A binder for this site faces a mixed chemical problem. The target, a DUF962 domain-containing protein from Myxococcota, presents a mostly helical surface where greasy side chains lie beside positively charged arginines. A partner has to cover the first without leaving the second buried and unpaired.

Target sequence: MTSSDDLYAATSFGEFWEHYQKLHANPRVRAAHAVATAAGLGLFFLAIKRRALALALAAPLVDHAIAQGSHRYFDGATTRPLRRPWWHARAEWRLFRETLRDAEYRLHDKL

The starting design is a 65-residue minibinder: MLLNITISTTFATLARNTSDPRDKVLYTMGAILFATFAKMEYEDYEEETAGLPPEERERRRRAAQ

Backbone model:
């Protein structure tokens, strides 16, 4: 398991992504991050429907709480998103897309 | 990436056409958010295809859309 120090010592996004994947290798953690991303997006669209700016501001907080909670419960890993905020956000979005793609492939394989 | 650009453009249009300050802020936030998602996807695509011949890069670009 890669330590968080190795993650934030990366000198390129490719290196960052390699360590990020290792820190998020637990399937339950990966699923929880997908839920966290979906929950944040859902709150944002709800904020639009309700015309509630507070819900839009809560979206990243809910995303973060779910993601951090998954580490707390499933693998004990520690992340520091403010150390590399762009790379962390980019990695999170990539993880979400991969998780959805994997789920889509599983559905098509059952056909 | 194309979907996110389309969503971002739609939000930008809505923001320009609304007079409600809350809707304008929310639609602007949506335009920025989905433009950001598109940029992240473009950066991933460019890095994954770096060093490929131009014809191969174009073929993979079409396949990724």
């Amino acid at each position: 398991m890669t330590s968080s120090d190795d993650l934030y010592a990366a000198t390129s996004f490719g290196e960052f992504w390699e360590h990020y994947q290792k820190l998020h290798a637990n399937p339950r953690v990966r699923a929880a991050h997908a839920v966290a991303t979906a929950a944040g997006l859902g709150l944002f669209f709800l904020a639009i429907k309700r015309r509630a700016l507070a819900l839009a501001l809560a979206a990243p907080l809910v995303d973060h709480a779910i993601a951090q909670g998954s580490h707390r419960y499933f693998d004990g890993a520690t992340t520091r998103p403010l150390r590399r905020p762009w790379w962390h956000a980019r990695a999170e979005w990539r993880l979400f897309r991969e998780t959805l793609r994997d789920a889509e492939y599983r559905l098509h394989d059952k056909l | 990436m194309l979907l996110n650009i389309t969503i971002s453009t739609t939000f930008a249009t809505l923001a320009r056409n609304t007079s409600d300050p809350r809707d304008k802020v929310l639609y602007t936030m949506g335009a920025i958010l989905f433009a950001t998602f598109a940029k992240m996807e473009y950066e991933d695509y460019e890095e994954e295809t770096a060093g490929l011949p131009p014809e191969e890069r174009e073929r993979r670009r079409r396949a990724a859309q």

All structures and binding outcomes here are computational estimates, and none has been measured. Substitutions are always in the binder, and each candidate is built on and compared with the baseline, the best design so far.

## Candidate 1

If R22->Y, F37->N and E41->Y are made, does binding suffer?

Prediction: Yes, severely. In the baseline, binder R22 hydrogen-bonds to the backbone of target R51, F37 packs against target L41 and W93, and E41 hydrogen-bonds to that same tryptophan. The variant cannot be placed reliably, so its contacts are unknown. A small polar asparagine plausibly makes a poor cover for a greasy patch.

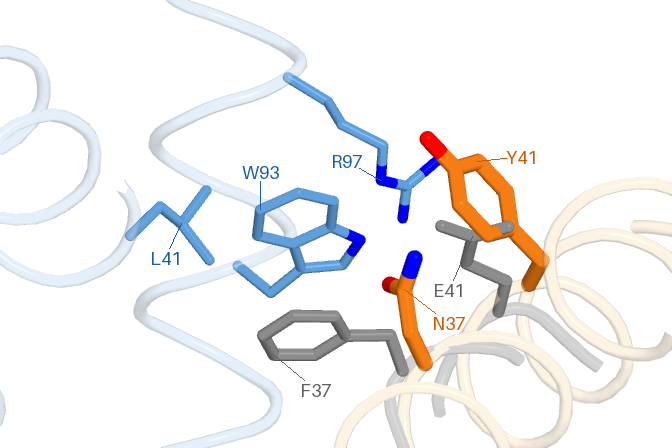
E41->Y and F37->N near target L41, W93 and R97, with old side chains gray, new ones orange and target residues blue. Dashes in these pictures mark polar contacts in a single prediction; the text goes by what most predictions agree on, which may be fewer bonds.

## Candidate 2

What is the verdict on D23->Y, G30->W and F37->L?

Prediction: Strongly detrimental. No dependable pose emerges. The changes remove a salt bridge to target R51, shrink the side chain over target L41 and W93, and put tryptophan where glycine only grazes target F44. Crowding at that glycine is one possible cause.

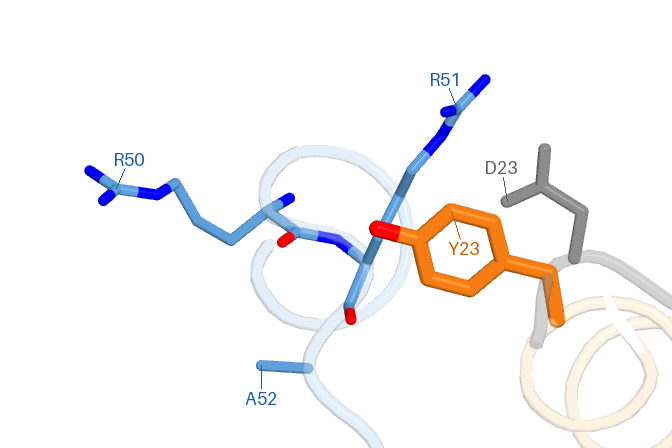
D23->Y near target R50, R51 and A52, with the variant overlaid on the earlier pose.

## Candidate 3

Should R22->I, M40->F and E43->Q go into affinity maturation?

Prediction: Yes, they seem to boost binding. Binder F40, on the second helix, keeps methionine's contacts with target W86, A89, R90 and W93, and its ring may suit the tryptophans better. I22 trades a hydrogen bond for packing against target R51. Q43 rests on target R90, giving up its predecessor's salt bridge and hydrogen bonds. Credit cannot be divided, and all three enter the baseline.

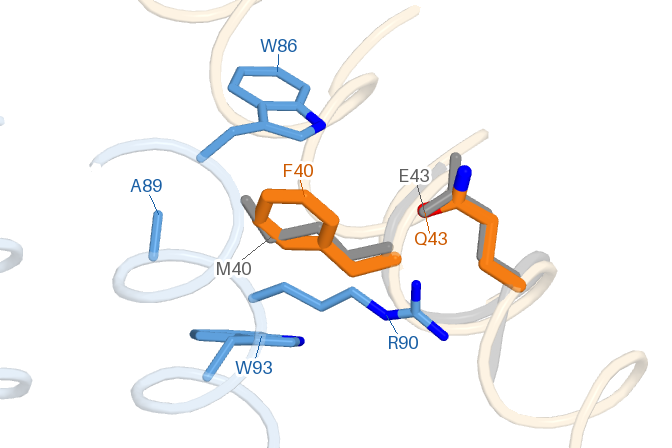
M40->F and E43->Q beside target W86, A89, R90 and W93.

## Candidate 4

Do L26->Q, F40->L and D44->L strengthen or weaken the complex?

Prediction: They weaken it greatly. Binder L26 normally nestles among target A47, I48, R51 and L53, while D44 pairs with target R90, R94 and R97. The variant's pose is uncertain, but putting a polar group in the greasy spot and a greasy one among the charges looks doubly mismatched. Position 40 also loses its ring.

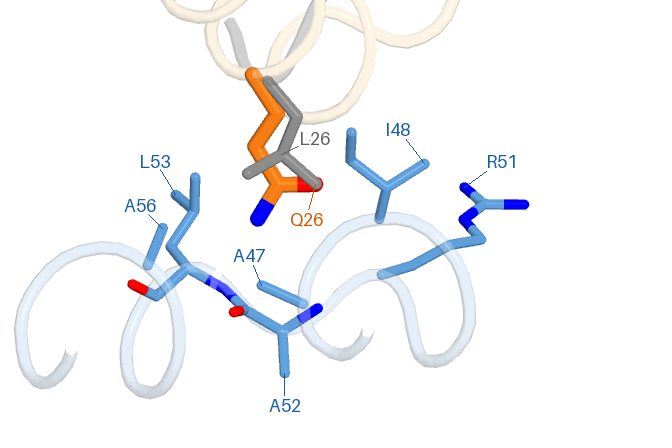
L26->Q among target A47, I48, R51 and L53, with the variant overlaid on the earlier pose.

## Candidate 5

Should I expect N4->E, L33->R and D44->E to boost binding?

Prediction: No, expect a decline. Binder E44 still pairs with target R94 and R97 but misses R90, as Q43 now does too, so the shorter aspartate may fit this cluster better. R33 keeps leucine's contact with target F44 while bringing charge to a nonpolar surface. Position 4 only brushes target W93 either way.

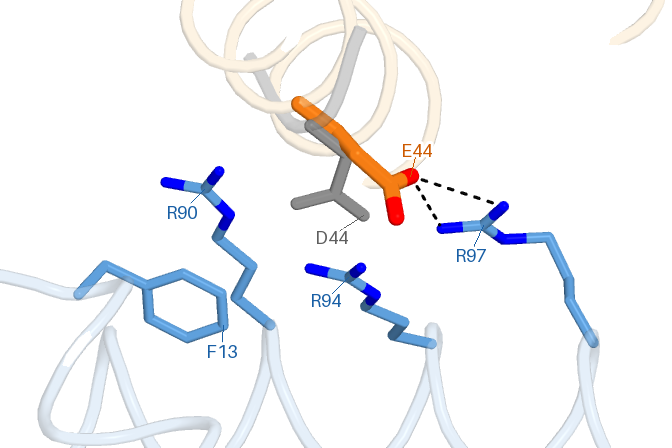
D44->E near target R90, R94 and R97.

## Candidate 6

Would binding suffer with D23->N, T36->A and Q43->E?

Prediction: No, it holds steady. Binder N23 gives up the salt bridge to target R51, E43 restores one to target R90, and A36 still touches target W86. The loss and gain may cancel, or neither may matter much. The baseline stays.

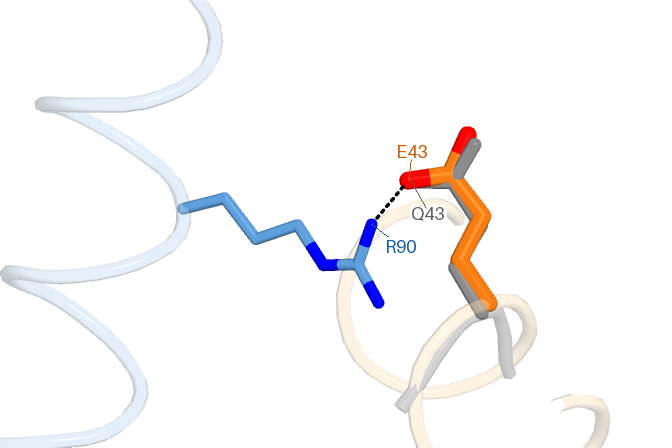
Q43->E beside target R90.

## Candidate 7

What is the verdict on D20->E, D23->Q and F40->I?

Prediction: Detrimental. Binder positions 20, in a loop, and 23 both lose their salt bridges to target R51. I40 still meets target W86, R90 and W93 but no longer reaches A89. A branched side chain may fill this space less well than a ring, though its effect is not isolated.

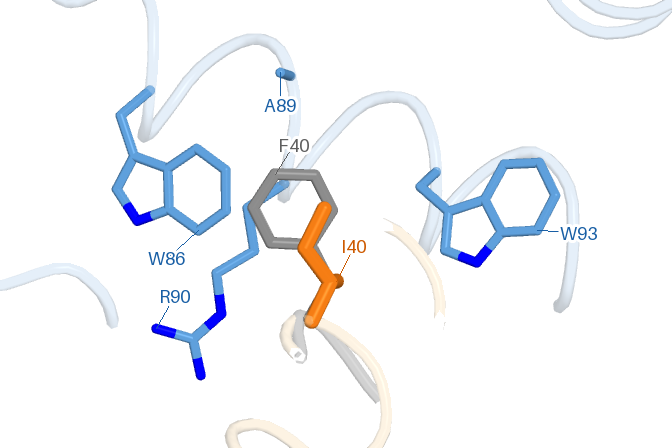
F40->I among target W86, A89, R90 and W93.

## Candidate 8

Do F11->W and F40->I belong in the next round?

Prediction: No, they seem to undermine binding badly. Binder F11, on the first helix, ordinarily lies against target F45 and I48, where tryptophan may be too bulky. Without a trustworthy pose this is conjecture, and isoleucine at 40 is again a suspect.

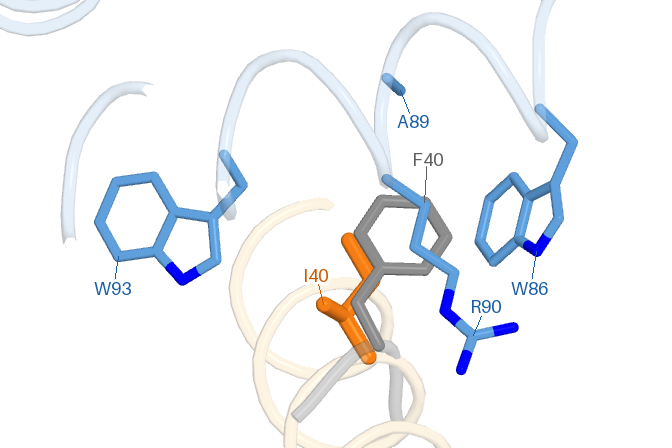
F40->I with target W86, A89, R90 and W93.

## Candidate 9

Do N4->P, F37->L and Q43->E tighten or loosen the complex?

Prediction: They do neither. Binder L37 holds on to target W93 but loses L41, and P4 has no lasting contact. Meanwhile E43 gains a salt bridge and a backbone hydrogen bond with target R90, and binder E47 picks up target R94. These gains may offset the smaller side chain at 37. The baseline is unchanged.

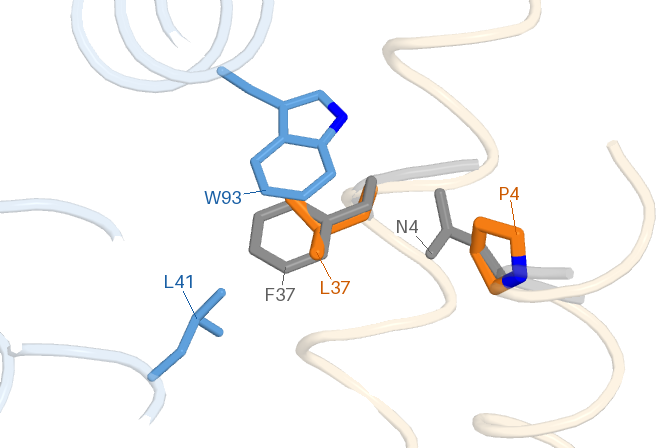
F37->L and N4->P near target L41 and W93.

## Candidate 10

Should I expect a boost from F11->Y and E41->R?

Prediction: No, a decline is likely, and the pose is unreliable. Tyrosine adds a hydroxyl to the ring that lies on nonpolar target F45 and I48. Arginine replaces a hydrogen-bond acceptor for target W93 and puts positive charge beside target R97. Either could be costly.

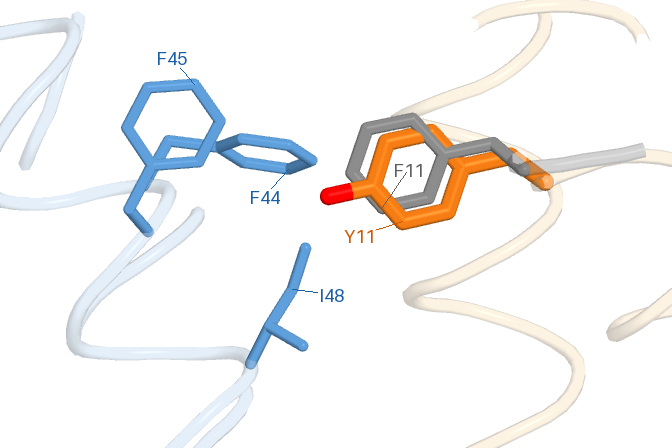
F11->Y near target F44, F45 and I48.

## Candidate 11

If D20->S, Y27->V and E41->L are made, does binding suffer?

Prediction: Yes, heavily. The changes remove a salt bridge to target R51, a ring that skims target I48, and the hydrogen-bond partner of target W93. No convincing pose is found, but this is another setback involving binder E41, which suggests its carboxylate matters.

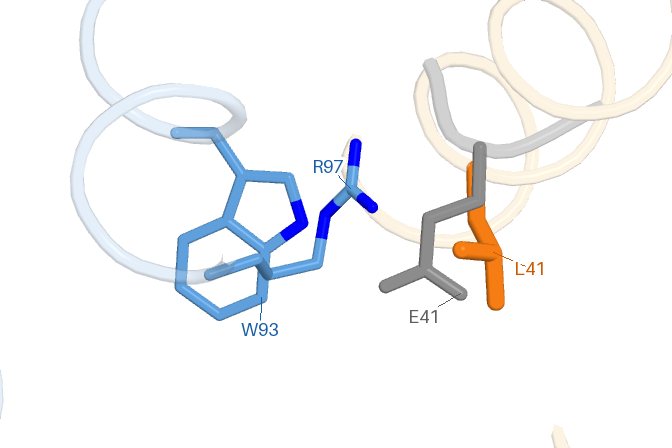
E41->L beside target W93 and R97.

## Candidate 12

What is the verdict on E58->A and R61->L?

Prediction: Strongly beneficial. Both positions sit on the binder's third helix, and neither touches the target consistently before or after, so contacts do not explain the gain. Alanine and leucine favor helices and might steady the binder's own fold. Both join the baseline.

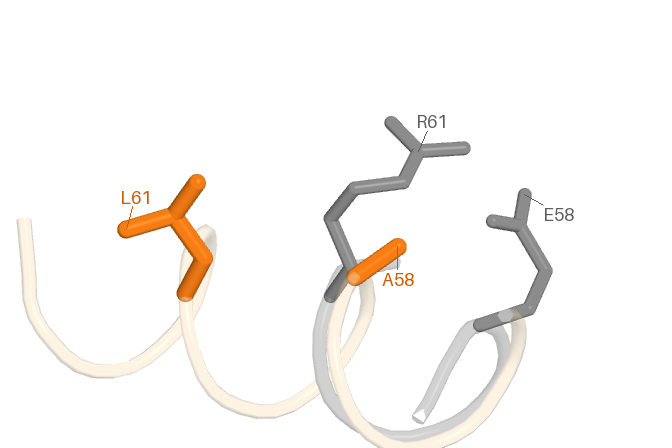
E58->A and R61->L, with the old binder overlaid on the new pose and no target residue close enough to draw.

## Candidate 13

Should L33->I, F37->L and L61->R go into affinity maturation?

Prediction: No, they seem to erode binding sharply. Binder I33 keeps the contact with target F44, but L37 loses target L41, and F40 slips off target W93. Leucine at 37 is tolerated in candidate 9, so the cause may lie in the combination, or in undoing the recent change at 61, which still sits away from the target.

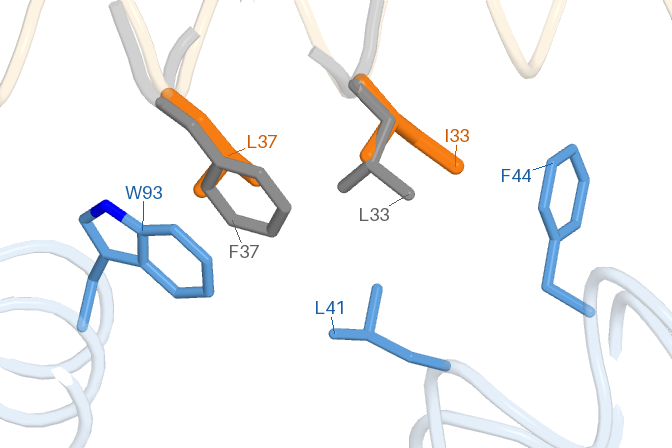
F37->L and L33->I near target L41, F44 and W93.

## Candidate 14

Do F11->L, D20->W and D44->Q strengthen or weaken the complex?

Prediction: They weaken it. Binder Q44 merely rests against target R94, with the salt bridges to the arginine cluster gone. L11 loses target F45 and hardly reaches I48, and W20 cannot pair with target R51. Binder L26, M29 and L33 also shed contacts, suggesting a shift along the greasy patch.

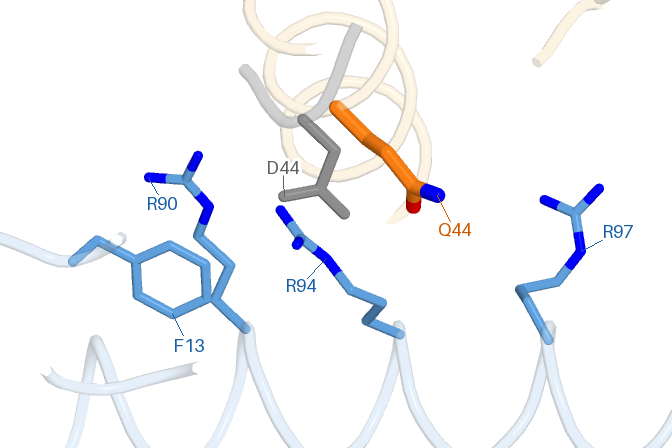
D44->Q near target R90, R94 and R97.

## Candidate 15

Should I expect F11->I, F37->H and E41->Y to improve binding?

Prediction: No, expect a steep decline. Binder I11 loses its hold on target F45 and I48, and H37 keeps target W93 but not L41. Y41 leans on target R97, without glutamate's salt bridge to it or hydrogen bond to W93. Nonpolar coverage and polar pairing shrink together, which probably explains the drop.

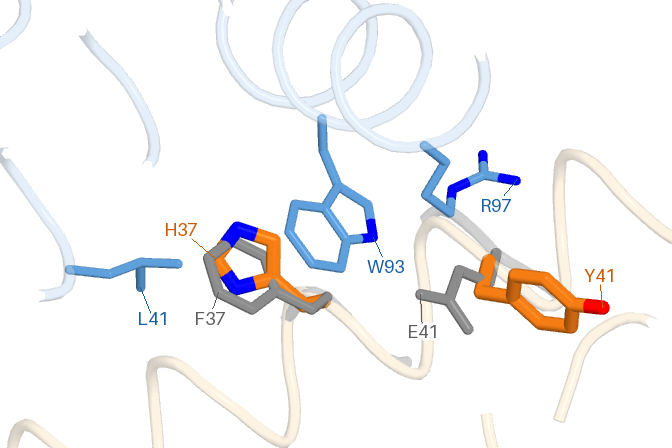
E41->Y and F37->H near target L41, W93 and R97.

## Candidate 16

Would binding suffer with F37->W, E48->D and Q65->L?

Prediction: No, it improves. Binder W37 spans target L41 and W93 as phenylalanine does, perhaps covering them more fully. D48 preserves a salt bridge to target R94, and terminal L65 makes no lasting contact. The gain comes even though binder L33 leaves target F44 and E41 loses its salt bridge to target R97. All three are carried forward, with none singled out.

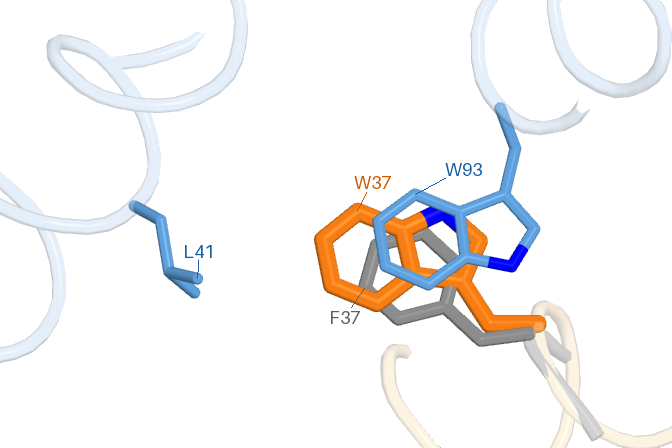
F37->W against target L41 and W93.

## Candidate 17

What is the verdict on N4->Y, W37->F and Q43->G?

Prediction: Strongly detrimental. Binder Y4 now packs against target W93, while E41 loses its hydrogen bond to that residue. F37 keeps tryptophan's partners, and G43 makes a backbone hydrogen bond to target R90. Tyrosine may disturb the arrangement around W93, glycine may loosen the helix, and the smaller ring at 37 could contribute.

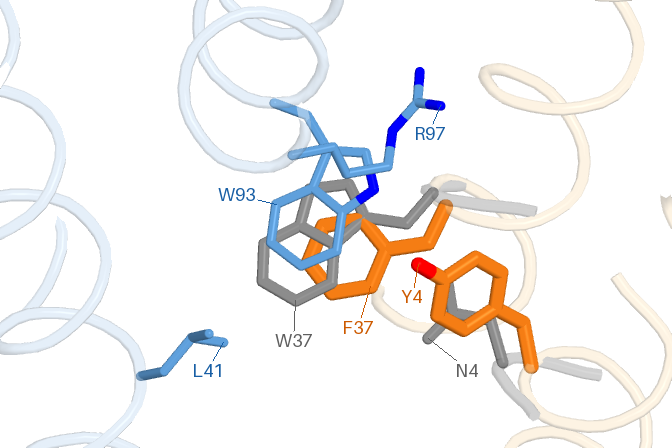
W37->F and N4->Y near target L41, W93 and R97.

## Candidate 18

Do D20->I and D23->T belong in affinity maturation?

Prediction: They are optional, as binding seems unaffected. Both salt bridges to target R51 give way to glancing contacts, while binder I22 gains target L53 and M29 loses target A56. These charge pairs appear dispensable, which points toward position 40 as the trouble in candidate 7. The baseline stays.

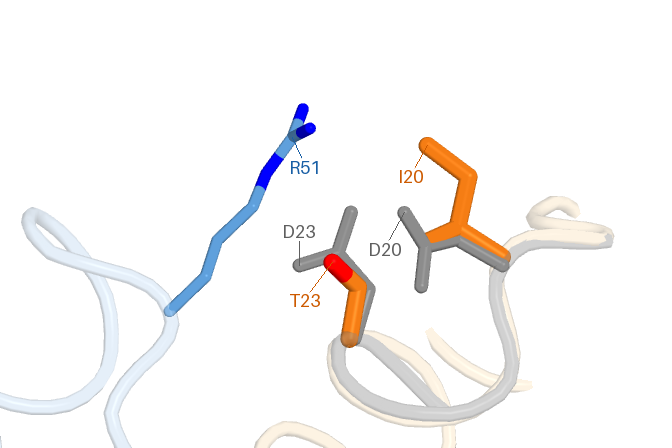
D20->I and D23->T beside target R51.

## What this target wants

The best design is candidate 16, predicted to bind far better than the start and with a confidently modelled interface. It carries R22->I, F37->W, M40->F, E43->Q, E48->D, E58->A, R61->L and Q65->L.

Final sequence: MLLNITISTTFATLARNTSDPIDKVLYTMGAILFATWAKFEYQDYEEDTAGLPPEERARRLRAAL

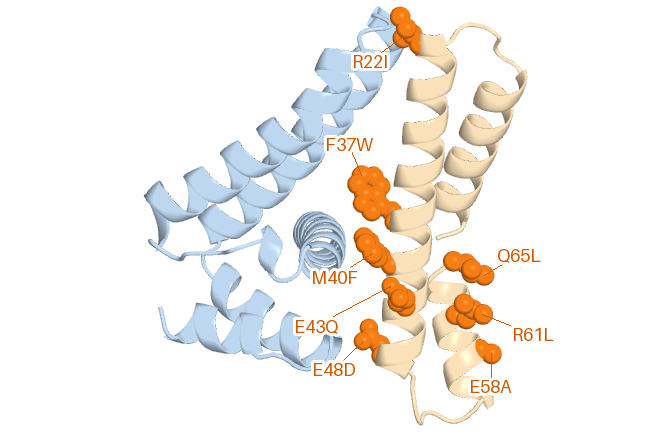
The final complex, with the target pale blue, the binder pale orange and side chains that differ from the start as orange spheres.

Because substitutions come in groups, lessons about single positions are inferences. The predictions favor large aromatics on the binder's second helix: W37 over target L41 and W93, and F40 between target W86 and W93. Along the other greasy patch they favor binder F11 against target F45 and I48, with nonpolar L26 and M29 nearby. Every candidate that replaces F11 or F40 fares worse.

For charge, they favor aspartate at binder position 44, facing target R90, R94 and R97, flanked by acidic 47 and 48. They also favor glutamate at 41 to accept a hydrogen bond from target W93. The salt bridges to target R51 look negotiable, and binder position 43 accepts glutamine or glutamate. Away from the interface, binder A58 and L61 together bring the largest predicted gain.

The predictions argue against removing the acids at binder positions 41 and 44 or shrinking the ring at 40. More tentatively, they discourage polar or charged groups at 26, 33 and 37, and glycine at 43.